Side-chain choices in a minibinder against a Peptoniphilus glutaredoxin

How can a helical protein grip a surface where greasy side chains lie among charged groups and loop backbone? Covering nonpolar atoms is generally favorable, but polar atoms stripped of water need new partners. That is the problem posed by this site on a putative glutaredoxin from Peptoniphilus.

Target sequence: MIRLYETPLCPDCIEAKKELREKNIPYEDINITETIGNLKEFMKLRDEHPAFDSVKEKGQIGVPAFIKEDGTVAFSVEEL

Starting minibinder, 82 residues: SKELRGFLEELKKLVVKVEDPDQMDVVMYVAIFMLAQPFKISKEEAYELALEALEEALGDDSEKYKRFLRAAEKALREIKAQ

Predicted complex (target, then binder):
Amino acid sequence: MIRLYETPLCPDCIEAKKELREKNIPYEDINITETIGNLKEFMKLRDEHPAFDSVKEKGQIGVPAFIKEDGTVAFSVEEL
Amino acid sequence: SKELRGFLEELKKLVVKVEDPDQMDVVMYVAIFMLAQPFKISKEEAYELALEALEEALGDDSEKYKRFLRAAEKALREIKAQ
């Protein structure tokens, strides 16, 4: 199952969740503004996973982020 | 920028819904941290934009506004200490 790191603060995350639902793609939702544990999990991933290197260089948050079962990262529903 | 304005609109919607004080701390940290990541605004500017959004959404004398204000102050201190 895909893991989605997201926040309602991000309009792109809202659109991504709508698109996943329309396409019937199952996912686990990890809302990074819900608990400190979720935020820390995301920040660790963002710091360590090379897929986020470009995101960090551009000064972007890096959400929505889709973590596939094989550990690869996508940043849009189109990449799934 | 358009991304900044969209972010602030979603912040206003979120702060209205949140009732848990621990979640208020997380929301303000993420809001200020993420606003400060773009190279075009300072942490202090991000803090002030977040405060403006809180005031617009909650009013400046509600109990909830005052709690979010404390969360924002704490968040700025923590982010600057990094």

All structures and binding changes here are a computational model's predictions, not experimental observations. Each mutant is compared with the reference, the best design so far, which is initially the starting sequence.

Problem. What does M34S, in the binder's second helix, do to binding?

Solution. Predicted affinity is lower. M34 rests against target I61, whereas the mutant cannot be placed reliably. Small, polar serine probably fails to supply that nonpolar contact.

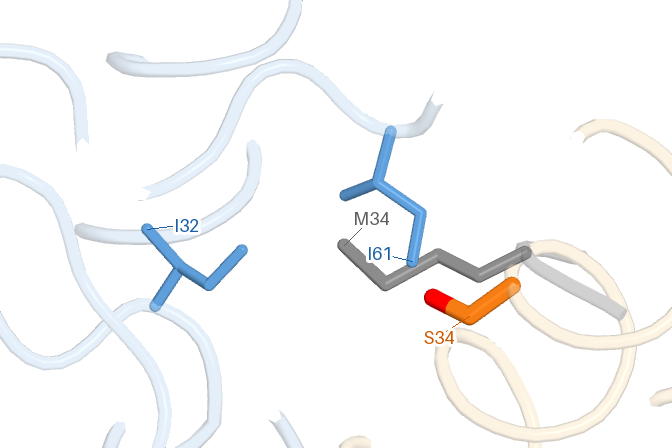
M34S overlaid on the earlier pose near target I32 and I61, with the old side chain gray, the new one orange and target residues blue. In every panel, a dashed line is a polar contact in that particular model; some don't hold up in repeat predictions, and the text doesn't count them.

Problem. How does Y29I, on the same helix, fare?

Solution. It is predicted to be damaging. Y29 only grazes target L39, and the mutant's position is uncertain, so the contacts do not explain the loss.

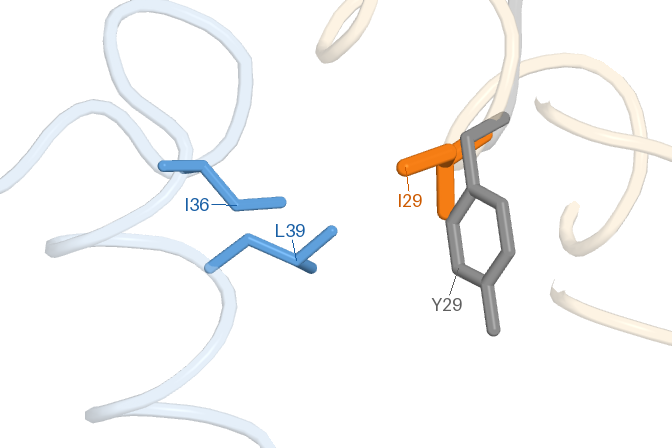
Y29I beside target I36 and L39.

Problem. What follows when F33N trades a ring for an amide in helix 2?

Solution. The mutant is predicted to bind more weakly. F33 has no persistent target contact in this reference, yet with asparagine no dependable complex emerges. The ring may contribute nonpolar bulk, or asparagine may suit the helix poorly.

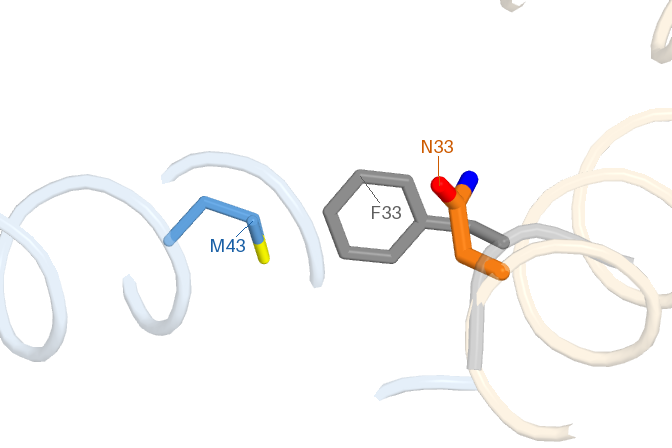
F33N overlaid on the earlier pose near target M43.

Problem. And P38R, near the end of helix 2?

Solution. This is predicted to boost binding, and the mutant becomes the reference. Proline makes no lasting contact, while arginine brushes target P11 and G59. Such light contact suggests that part of the gain may come from removing proline, which cannot donate a helical hydrogen bond.

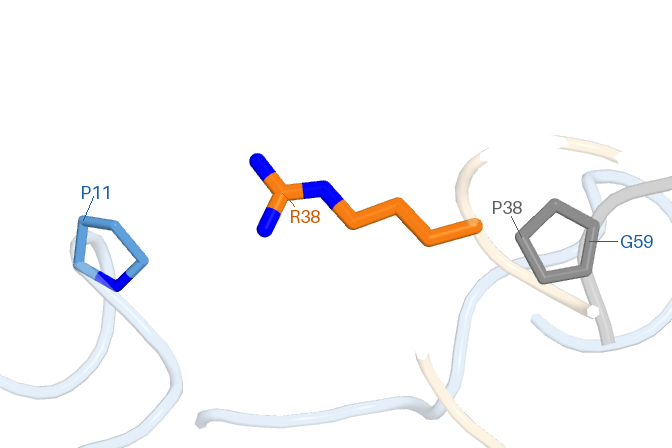
P38R with target P11 and G59.

Problem. What does arginine do in helix 1, as F7R?

Solution. Predicted affinity is far lower. F7 lies against target L9, and the mutant has no trustworthy binding geometry. A charged group is presumably a poor substitute for a ring next to leucine.

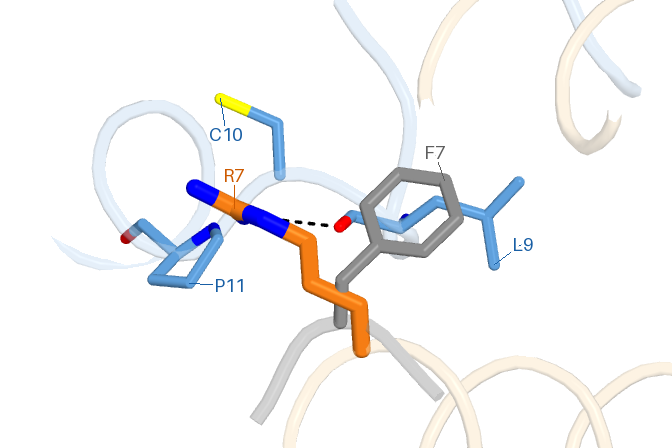
F7R near target L9, C10 and P11.

Problem. How does binding respond to V30F, in the middle of helix 2?

Solution. The replacement is predicted to diminish binding sharply. Valine meets target T33 and L39; phenylalanine keeps T33, leaves L39 and reaches T7, L9, I32 and I61. Meanwhile binder Y29 gains target M43, and binder M34 loses target T7. The ring touches more but probably disturbs the surrounding fit.

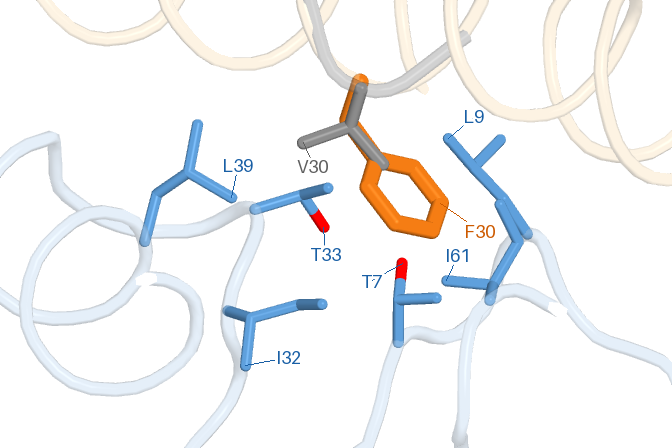
V30F among target T7, L9, I32, T33, L39 and I61.

Problem. What about serine in helix 2, as F33S?

Solution. It is predicted to be very damaging. In the current reference F33 leans on target R46 and I61, and serine retains only I61. Binder Q37 gains a hydrogen bond to the target's I61 backbone, and binder R38 a salt bridge to target D12, but these apparently cannot make up for the ring.

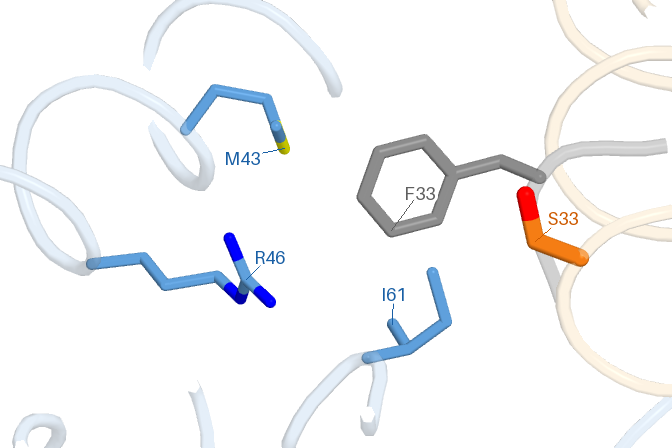
F33S with target M43, R46 and I61.

Problem. E10R reverses a charge in helix 1. With what result?

Solution. Predicted affinity is much higher, and E10R joins P38R in the reference. Glutamate only skims target P8, L9 and I14. Arginine settles against L9 and P11 and hydrogen-bonds to the L9 backbone, suggesting that a long, positive side chain suits this patch.

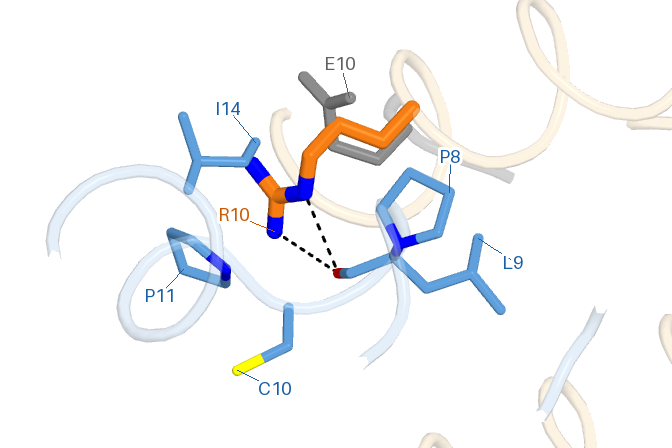
E10R near target P8, L9, C10, P11 and I14.

Problem. What happens with Q23Y, early in helix 2?

Solution. This mutant is predicted to bind far more weakly. Glutamine hydrogen-bonds to the backbone of target T33 and lies against E34. The mutant's placement is unresolved, but a rigid ring may be unable to reproduce that arrangement.

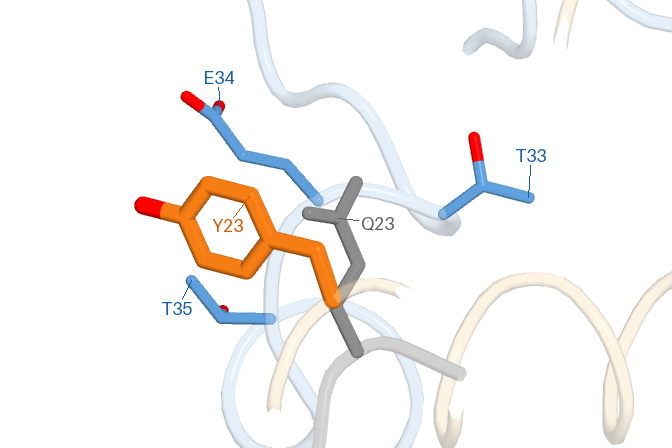
Q23Y beside target T33, E34 and T35.

Problem. M34L exchanges one nonpolar side chain for another in helix 2. What should we expect?

Solution. Predicted affinity is much lower. Methionine here contacts target T7, C10 and I61; leucine keeps the last two and trades T7 for L9. Since serine also fares poorly, the site may need methionine's unbranched, flexible reach.

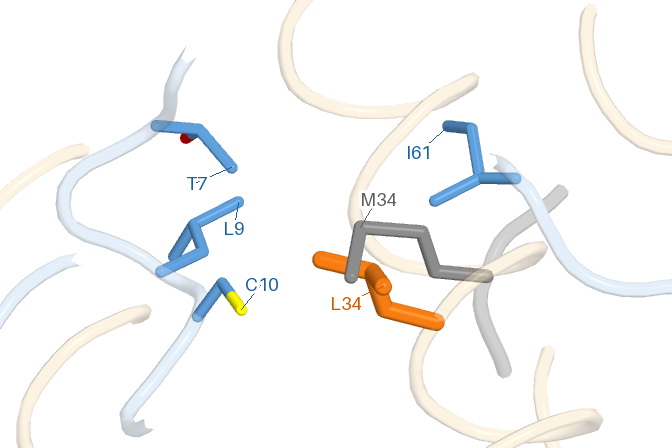
M34L among target T7, L9, C10 and I61.

Problem. How does L11Q, in helix 1, compare with the reference?

Solution. It is predicted to diminish binding. Leucine sits against target L9, which glutamine hardly reaches. Binder V30 picks up contact with L9, but this seems not to repay the loss of the leucine pairing.

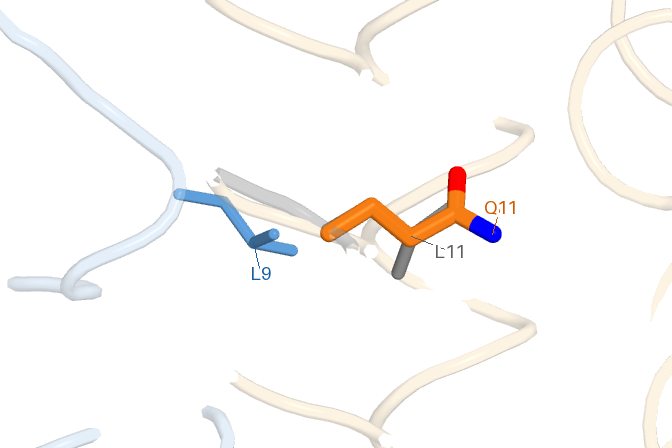
L11Q next to target L9.

Problem. Q37G removes a side chain late in helix 2. What is the effect?

Solution. It is predicted to be advantageous and is carried into the reference. Glutamine rests on target G59, while glycine just grazes K58 and G59. Elsewhere, binder Y29 gains packing with target L39, binder F33 with target R46, and binder K40 hydrogen-bonds to the target's K58 backbone. Less bulk may let the neighbors seat more closely.

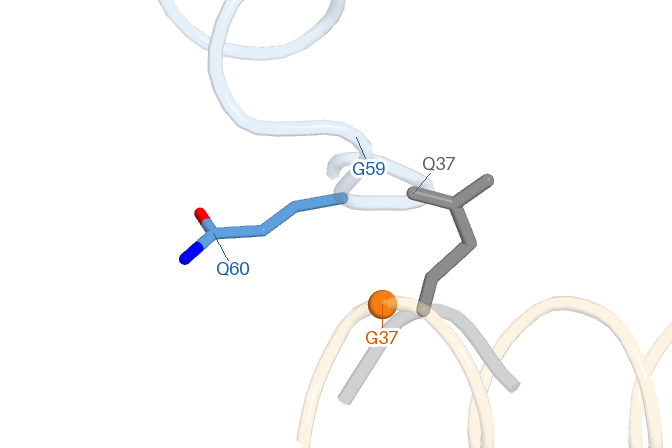
Q37G near target G59 and Q60.

Problem. What does K40W do in the binder loop that follows?

Solution. It is predicted to be tolerated, without a gain, so the reference keeps K40. Tryptophan loses the hydrogen bond to target K58 and finds no stable partner, while binder R38 gains packing with target P11. The changes may offset each other, or the bond may be worth little.

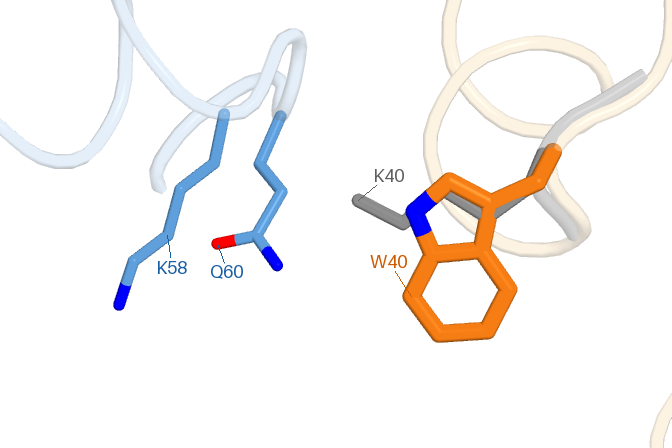
K40W with target K58 and Q60.

Problem. Back in helix 2, how does Q23R fare?

Solution. Predicted affinity is about the same, and Q23 stays. Arginine preserves the bond to the target's T33 backbone and the contact with E34, adding a salt bridge to the latter, while binder L14 loses target P8. That loss, or the cost of drawing charges out of water, may cancel the benefit.

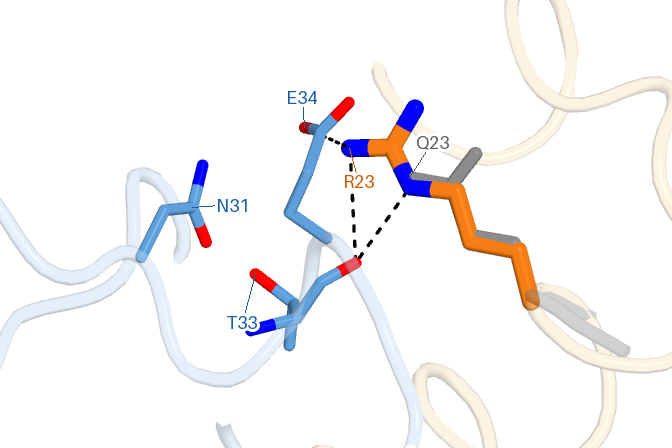
Q23R beside target N31, T33 and E34.

Problem. What comes of V30M, which puts a flexible chain in mid helix 2?

Solution. The mutant is predicted to bind much more weakly. Valine now touches target I32, T33 and L39; methionine exchanges I32 for I61. Taken with V30F, this suggests limited room for a larger side chain, whether rigid or flexible.

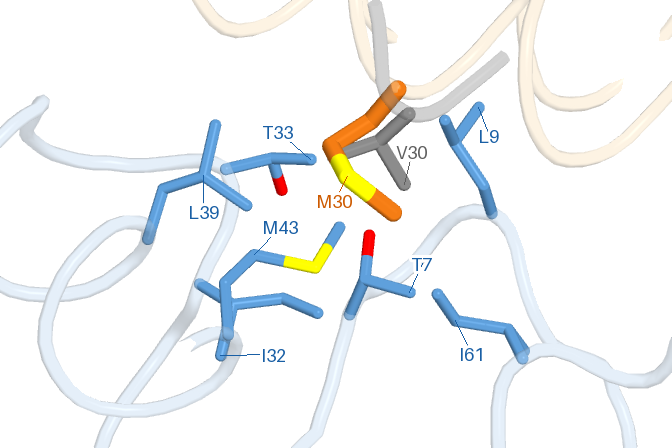
V30M among target T7, L9, I32, T33, L39, M43 and I61.

Problem. Y29F removes a hydroxyl from helix 2. Does binding change?

Solution. Predicted affinity is essentially unchanged, and the reference retains tyrosine. Both rings lie against target L39. Given the earlier result with isoleucine, the ring probably matters more than its hydroxyl.

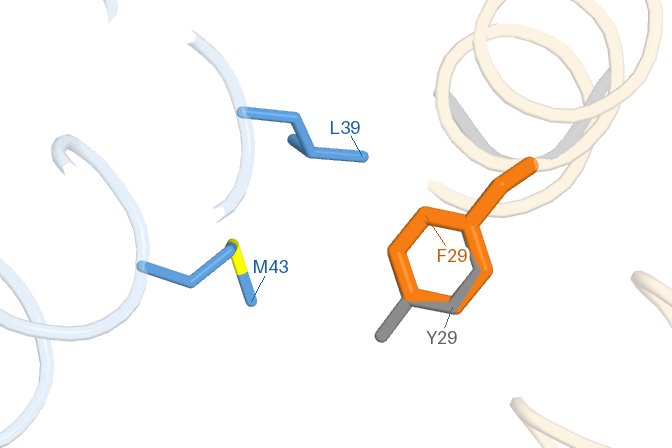
Y29F near target L39 and M43.

Problem. How does R10K, in helix 1, affect binding?

Solution. It is predicted to be tolerated but no better, so R10 remains. Lysine lacks the hydrogen bond to the target's L9 backbone, yet keeps L9 and P11 as neighbors and adds I14. The advantage over glutamate may therefore owe more to length and charge than to that bond.

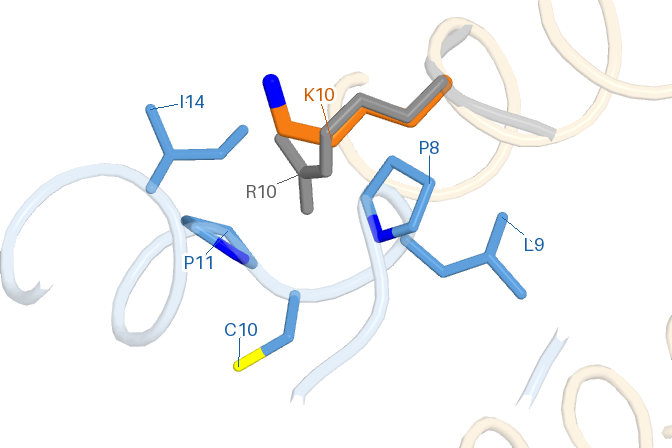
R10K near target P8, L9, C10, P11 and I14.

The best design overall is E10R+Q37G+P38R. It is predicted to bind far more tightly than the starting design, and its interface is modelled with confidence.

Final sequence: SKELRGFLERLKKLVVKVEDPDQMDVVMYVAIFMLAGRFKISKEEAYELALEALEEALGDDSEKYKRFLRAAEKALREIKAQ

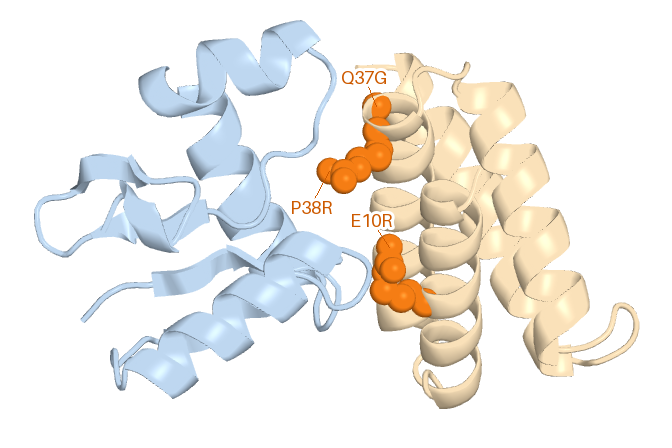
The final complex, with the target pale blue, the binder pale orange and the replacements E10R+Q37G+P38R as orange spheres.

What, then, does this target want? The predictions favor a closely fitted nonpolar face built from two helices. On the first, binder F7, L11 and L14 gather around target L9. On the second, binder V26 and a compact V30 cover target T33 and L39, while flexible M34 reaches target T7, L9, C10 and I61. Aromatic rings are favored at binder position 29, against target L39, and at position 33, against target R46 and I61.

Around that face, the predictions favor arginine or lysine at binder position 10, and glutamine or arginine at 23 to bond with the target's T33 backbone. They prefer glycine to glutamine at binder position 37 and arginine to proline at 38, while 40 accepts either lysine or tryptophan. They argue against polar replacements at 7, 11, 33 and 34, extra bulk at 30, tyrosine at 23, isoleucine at 29 and leucine at 34. An added contact or salt bridge is no guarantee of higher predicted affinity, so each side chain is best judged together with what happens to its neighbors.